# Side-chain changes in a minibinder against Helicobacter FlgN

The target was the Helicobacter flagellar protein FlgN: MVVLHSHLENALKQLKELIDLTERDIRDIKLAKHTEIFERNHQKQLAIQAFEKEKANIDVQMLSLKNQFPDKEMSELLDEKTSDFLNQMRESLFVLKEKNLIYSRMAFAVSEFYSSLIQQIIPHDTCDYKGSRHVGSHFLRVQA

The starting binder was: MSEPTSEDVLDEVRRNNRRAIDAFEDALERVADYLRSDPSARDPNSPLRRLVDELAEALEAPR

Predicted complex (target, then binder):
């Protein structure tokens, strides 16, 4: 039980970290702080990997517990502390899913906005375009 | 709202994060290329100057 509680606690910590990192991305995207978002991607990947490691360990501990007491239901094997951790994890997953959806919608809207502005600033081929463009061809070579 | 699994939620986080970064990097690459090829397009009075500078700097920093 001590080992199981430790893995549950560590897993919950990673979910709360992911929520915090996502909330920071939401704030930073509103402020056009894209460098922070790019750098934070590494932290998000590490937190995901750490959670997946802890989840695998939790699954091993749960299976071991059930094999040790095959006549009991899982609900009979879990202490109150384990059940509380599991409930907090479910709540945190729900929050993370909702925050990630918000971020995704904002990122899409901001990306569309940047694309529109870039089209207004960066001229596409506005002259006779015959499969090649001799004036400004280096500019269009970077490709829209 | 259905009860999410951790696998599903984390897969969504990975996908959405990758899509957002790819979209921003594409926009930043277009801006950076424009600034390198036509210095007159970097009007210091442009209302987009701060955005352009931030986007270009981000391309130089992380991966």
């Amino acid at each position: 039980m001590v080992v199981l509680h430790s893995h549950l606690e560590n897993a919950l910590k990673q979910l709360k970290e992911l929520i915090d990192l996502t909330e920071r991305d939401i704030r930073d995207i509103k402020l056009a702080k894209h460098t922070e978002i790019f750098e934070r991607n590494h932290q998000k990947q590490l937190a995901i990997q750490a959670f997946e490691k802890e989840k695998a360990n939790i699954d091993v501990q749960m299976l071991s517990l059930k094999n040790q007491f095959p006549d009991k239901e899982m609900s009979e094997l879990l202490d109150e502390k384990t059940s509380d951790f599991l409930n907090q994890m479910r709540e945190s997953l729900f929050v993370l899913k909702e925050k990630n959806l918000i971020y995704s919608r904002m990122a899409f809207a901001v990306s569309e906005f940047y694309s529109s502005l870039i089209q207004q600033i960066i001229p596409h081929d506005t002259c006779d375009y015959k499969g090649s463009r001799h004036v400004g061809s280096h500019f269009l070579r970077v490709q829209a | 709202m259905s009860e999410p699994t951790s696998e599903d939620v984390l897969d969504e986080v990975r996908r959405n994060n990758r899509r957002a970064i790819d979209a921003f990097e594409d926009a930043l690459e277009r801006v950076a290329d424009y600034l390198r090829s036509d210095p007159s397009a970097r009007d210091p009075n442009s209302p987009l100057r701060r955005l352009v500078d931030e986007l270009a700097e981000a391309l130089e920093a992380p991966r």

The structures and binding effects described here may be plausible, but all were computed and none was measured.

## Ile21 to Arg

Changing binder Ile21 to Arg left the ranking about the same. In helix 1, the isoleucine lay against FlgN Phe38 and Asn41, while arginine kept only Phe38. Its long aliphatic stem may have stood in for isoleucine against the ring. The starting sequence remained the working design.

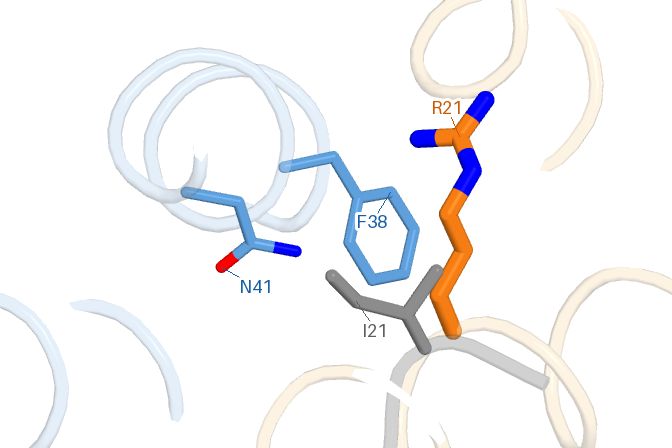
Ile21 to Arg beside FlgN Phe38 and Asn41, with the old side chain gray, the new one orange and target residues blue. These views use one predicted model apiece and draw its polar contacts as dashes; the text counts only contacts that most of the models share.

## Tyr34 to Phe, Leu48 to Ala and Glu54 to Asp

Predicted binding hardly moved with these changes, and they were not kept. At binder position 34, losing the hydroxyl removed a hydrogen bond to the backbone of FlgN Ile121, but the ring still met Ile121 and Ile122. In helix 2, Ala48 still reached FlgN Ile121, and position 54 gave up only glancing contacts.

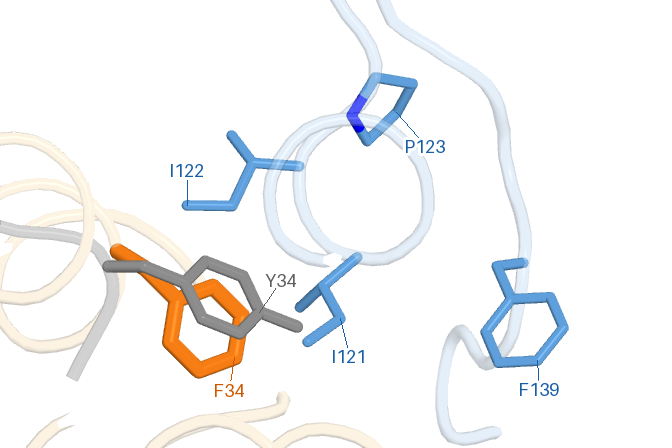
Tyr34 to Phe near FlgN Ile121, Ile122 and Pro123.

## Ser6 to Tyr

With Ser6 changed to Tyr, the binder ranked better and became the working design. Early in helix 1, serine had touched FlgN Phe51 and Leu93. Tyrosine kept both and extended to Lys55 and Met89, so its ring probably covered more of this largely hydrophobic patch than a small polar side chain could.

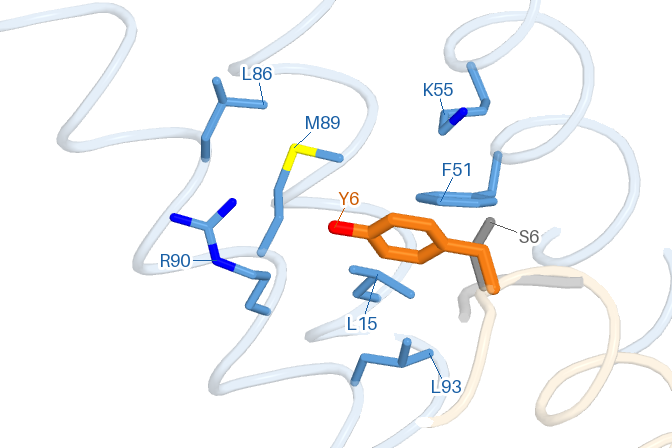
Ser6 to Tyr among FlgN Phe51, Lys55, Met89 and Leu93.

## Val9 to Asp, Leu28 to Lys and Glu29 to Leu

This variant ranked level with the working design and was set aside. Binder Asp9 lost valine's contact with FlgN Leu96 and formed a salt bridge to Lys97, while binder Glu12 lost its own bridge to that lysine, perhaps an even trade. The binder shifted, and neither Lys28 nor Leu29 held a lasting contact with the target.

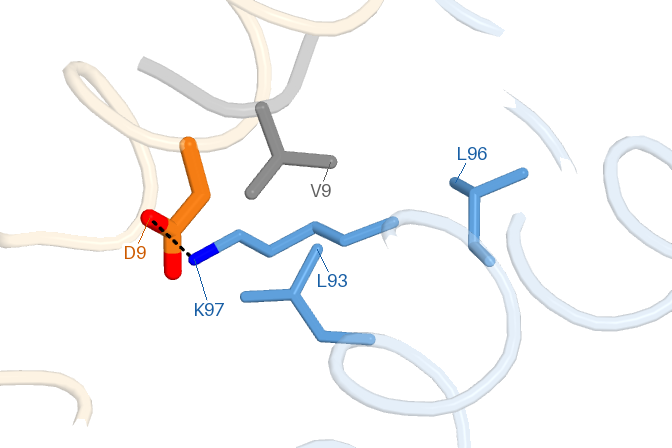
Val9 to Asp beside FlgN Leu93, Leu96 and Lys97.

## Thr5 to Leu and Arg14 to Gln

Together, these changes were predicted to weaken binding and were dropped. In helix 1, Gln14 still rested on FlgN Ile48 but, being neutral, could not keep arginine's salt bridge to Glu52. Binder loop position 5 stopped grazing FlgN Leu93, and the binder shifted. The missing charge pair is a plausible cause, though it was not tested alone.

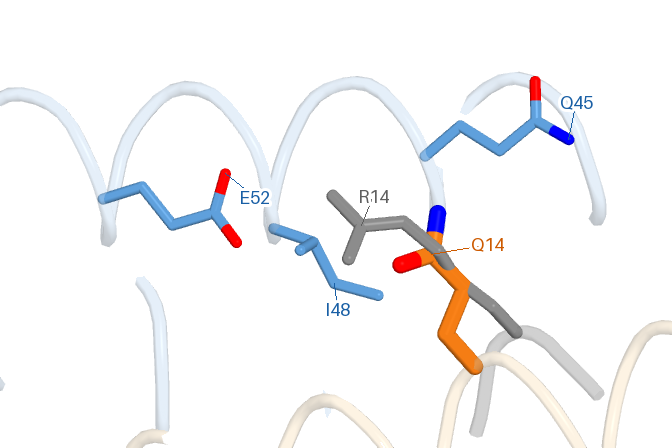
Arg14 to Gln near FlgN Gln45, Ile48 and Glu52.

## Ile21 to Trp, Asp26 to Trp and Leu51 to Phe

The variant carrying these aromatics ranked worse, so the working design stood. Binder Trp21 kept FlgN Phe38 but lost Asn41, and Trp26 found a new contact with FlgN Ser115. In helix 2, Phe51 lost leucine's contact with FlgN Tyr114, as did Ala27 in helix 1. The added bulk may have disturbed packing around that tyrosine.

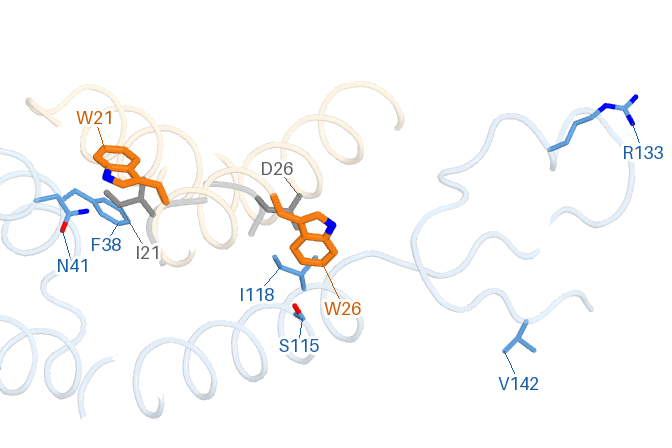
Ile21 to Trp and Asp26 to Trp, with FlgN Phe38, Asn41, Ser115 and Ile118.

## Arg30 to Tyr and Tyr34 to Val

By the model, this pair made the binder less likely to bind, and it was not kept. Late in helix 1, Tyr30 reached FlgN Ile118 where arginine had no stable partner, and Val34 still touched FlgN Ile122. Binder Ala27 again lost FlgN Tyr114, but the contacts do not clearly explain the decline.

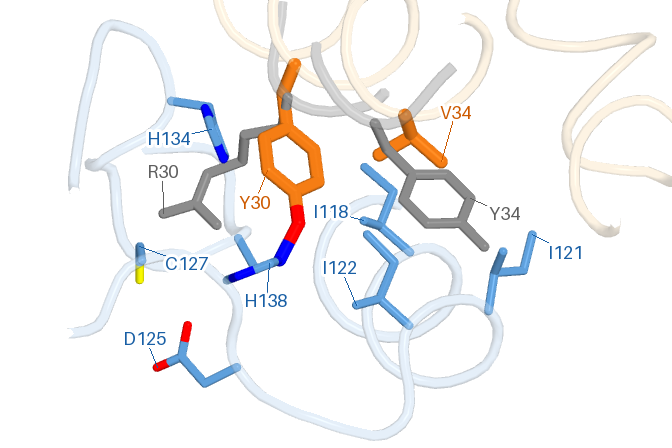
Arg30 to Tyr and Tyr34 to Val near FlgN Ile118, Ile121 and Ile122.

## Asn17 to Gln and Ala20 to Phe

These changes were predicted to strengthen binding, and both joined the working design. Midway along helix 1, Ala20 had touched only FlgN Tyr103. With the binder shifted, Phe20 sat among the target's Ile29, His34, Ile37, Phe38, Ala107 and Val110.

Binder Gln17 hydrogen-bonded to both the side chain and backbone of FlgN Asn41, though it lost asparagine's hydrogen bond to Lys44. Burying a ring in a mostly hydrophobic pocket is an appealing explanation, but the glutamine's share cannot be separated out.

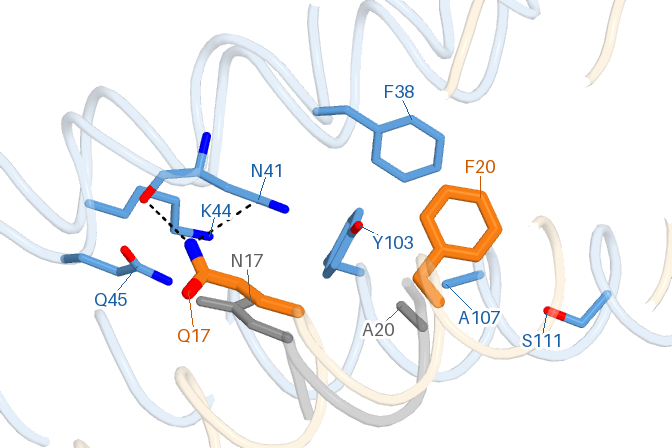
Ala20 to Phe and Asn17 to Gln, with FlgN Phe38, Asn41, Lys44, Tyr103 and Ala107.

## Ala58 to Leu

Changing Ala58 to Leu ranked worse, and alanine stayed. This helix 2 residue had rested on FlgN Phe38, and leucine added His34. The added contact does not explain the result, though a larger side chain may have fitted awkwardly where the helix ran close to the target.

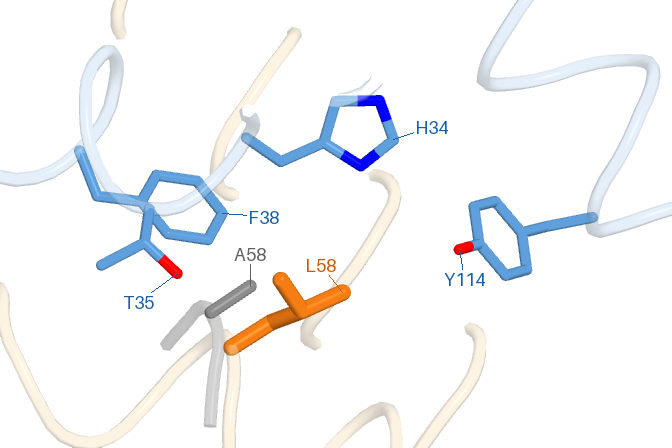
Ala58 to Leu beside FlgN His34, Thr35 and Phe38.

## Phe20 to Ile, Leu48 to Tyr and Arg63 to Val

This combination ranked far worse and was discarded. The binder adopted a different pose altogether. Its Ile20 left the phenylalanine's pocket for FlgN Leu18, Lys44 and Ile48, while its residue 48 moved from FlgN Ile121 to Met74 and Ser75. The terminal Val63 only brushed the target. Losing the ring may have removed an anchor, although the other changes could have contributed.

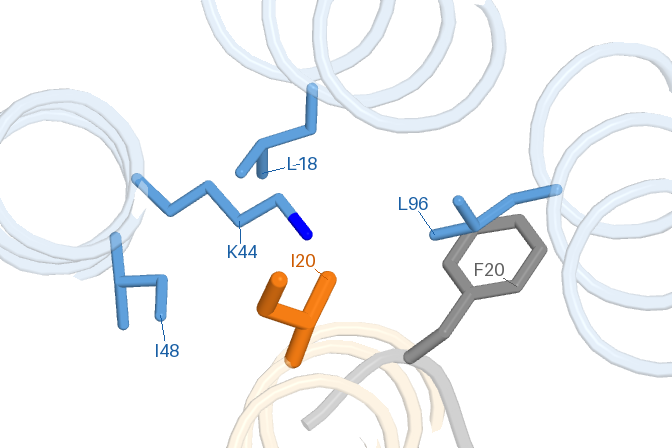
Phe20 to Ile, with the old binder laid onto the new pose, near FlgN Leu18, Lys44 and Ile48.

## Ile21 to Arg, Phe24 to Leu and Val31 to Leu

The model rated this variant more likely to bind, and all three helix 1 changes were carried forward. Binder Leu24 kept FlgN His34, Phe38 and Tyr114 but let go of Val110. Arg21 stayed on FlgN Phe38, Leu31 stayed on FlgN Ile118, and binder Ala27 gained contact with the target's Tyr114.

Leucine may have fitted more easily than a second ring one turn from binder Phe20. Arg21 alone had made little difference earlier, which hints at the leucines, but that was in a different background.

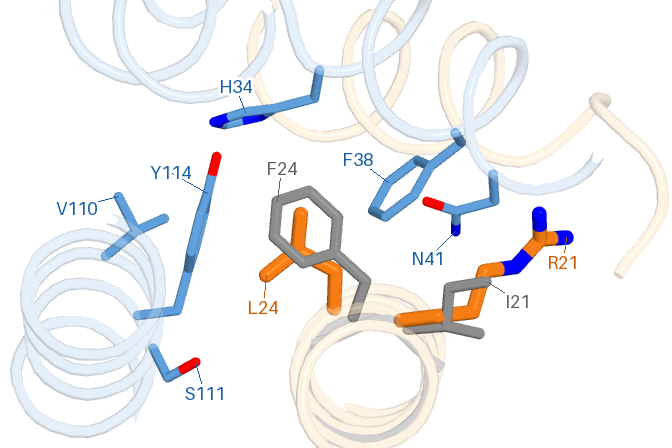
Phe24 to Leu and Ile21 to Arg among FlgN His34, Phe38, Val110 and Tyr114.

## Leu10 to Phe

Changing Leu10 to Phe made no real difference to predicted binding, so leucine remained. From helix 1, the ring kept FlgN Ile48 and Phe51 and added Leu15, Leu18 and Leu96. However, binder Tyr6 lost FlgN Met89 and binder Val13 lost FlgN Leu96, suggesting that the ring gained ground at its neighbors' expense.

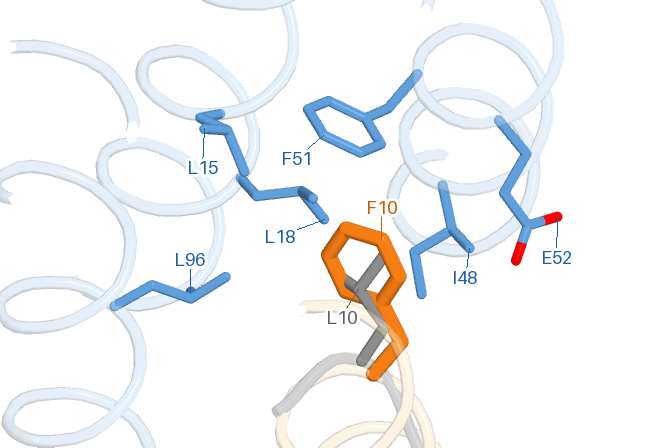
Leu10 to Phe among FlgN Leu15, Leu18, Ile48, Phe51 and Leu96.

## Val13 to Gln and Gln17 to Ser

The ranking was essentially unchanged by this pair, which was not adopted. Binder Gln13 gave up valine's contact with FlgN Ile48 and hydrogen-bonded to Thr22, Lys44 and Asn100. The shorter Ser17 still bonded to FlgN Asn41 but lost glutamine's packing and backbone bond. Gains at one position may have offset losses at the other.

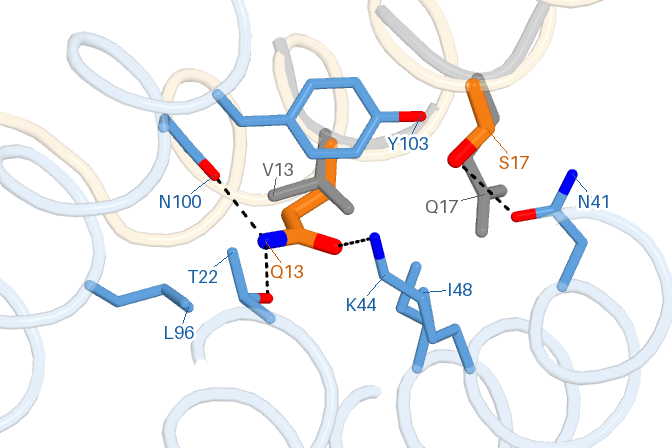
Val13 to Gln and Gln17 to Ser near FlgN Thr22, Asn41, Lys44 and Asn100.

## Glu57 to Ala and Ala61 to Leu

Weaker binding was predicted for this variant, and the working design stood. Binder position 57 only skimmed FlgN Thr35 with either side chain. In the loop after helix 2, Ala61 had nestled against FlgN Phe38 and Glu39, whereas leucine merely grazed Thr35 and Glu39. It may have been too large for that spot.

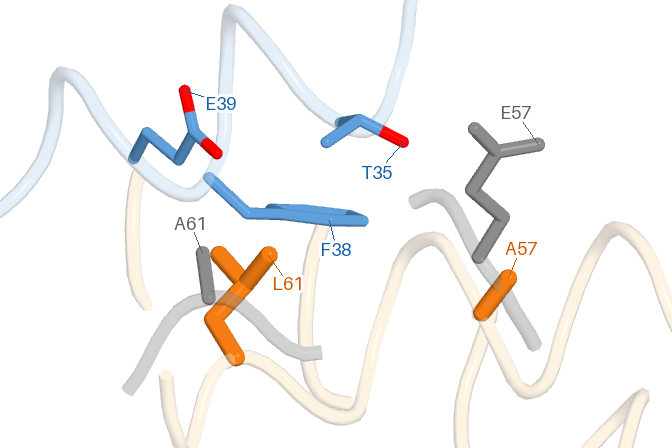
Ala61 to Leu and Glu57 to Ala beside FlgN Thr35, Phe38 and Glu39.

## Tyr34 to Val and Leu55 to Glu

These changes ranked worse and were left out. Binder Val34 retained FlgN Ile121 and Ile122. In helix 2, Leu55 had leaned on FlgN Tyr114; glutamate hydrogen-bonded to it and to FlgN His34, while binder Leu24 lost touch with Tyr114. Those bonds may not have repaid the cost of partly burying a charge. Val34 had also appeared in an earlier variant that ranked worse, so either change could be responsible.

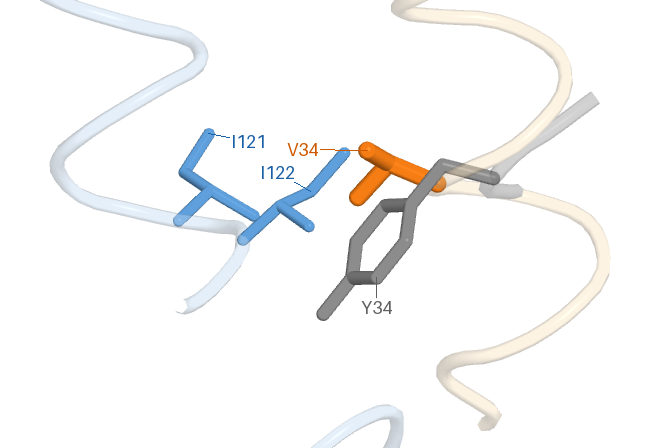
Tyr34 to Val beside FlgN Ile121 and Ile122.

## Asn16 to Asp, Gln17 to Ala and Leu48 to Arg

By the model, this variant was far less likely to bind, and it was rejected. Binder Ala17 lost glutamine's side-chain contacts with FlgN Asn41 and Lys44, bonding to Asn41 only through its own backbone. Asp16 hydrogen-bonded to FlgN Asn100 and Ser104 but lost Tyr103, and Arg48 added a bond to the backbone of FlgN Ile121. Removing the glutamine probably hurt, as might the new charges at the interface.

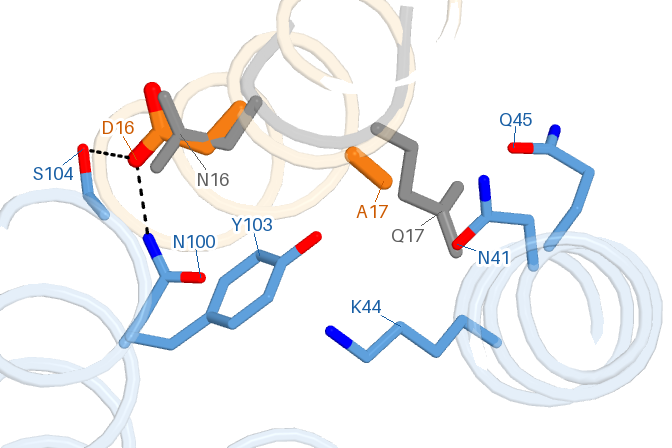
Asn16 to Asp and Gln17 to Ala near FlgN Asn41, Lys44, Asn100 and Ser104.

## The final design and what FlgN wants from a binder

The best design combined Ser6 to Tyr, Asn17 to Gln, Ala20 to Phe, Ile21 to Arg, Phe24 to Leu and Val31 to Leu. It ranked far better than the start, with a confidently predicted interface.

Its sequence was: MSEPTYEDVLDEVRRNQRRFRDALEDALERLADYLRSDPSARDPNSPLRRLVDELAEALEAPR

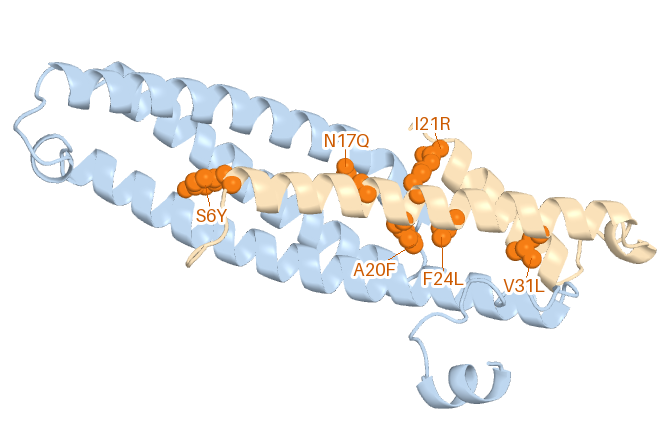
The final complex, with FlgN pale blue, the binder pale orange and side chains that differ from the start as orange spheres.

The predictions favored an interface carried mainly by binder helix 1. Tyrosine at position 6, against FlgN Phe51, Met89 and Leu93, was the only gain isolated to one change. In combination, they favored phenylalanine at 20 in the pocket by FlgN Phe38, a hydrogen-bonding glutamine at 17 facing FlgN Asn41, and leucines at 24 and 31. Binder position 21 accepted isoleucine or arginine, and position 10 leucine or phenylalanine.

Less directly, they supported keeping binder Arg14 opposite FlgN Glu52, an aromatic ring at binder position 34, and leucines at 51 and 55 against FlgN Tyr114. They disfavored replacing the binder's small Ala58, and probably Ala61, with leucine, and the steepest declines came in variants that included Phe20 to Ile or Gln17 to Ala. Extra contacts alone were a poor guide to predicted binding.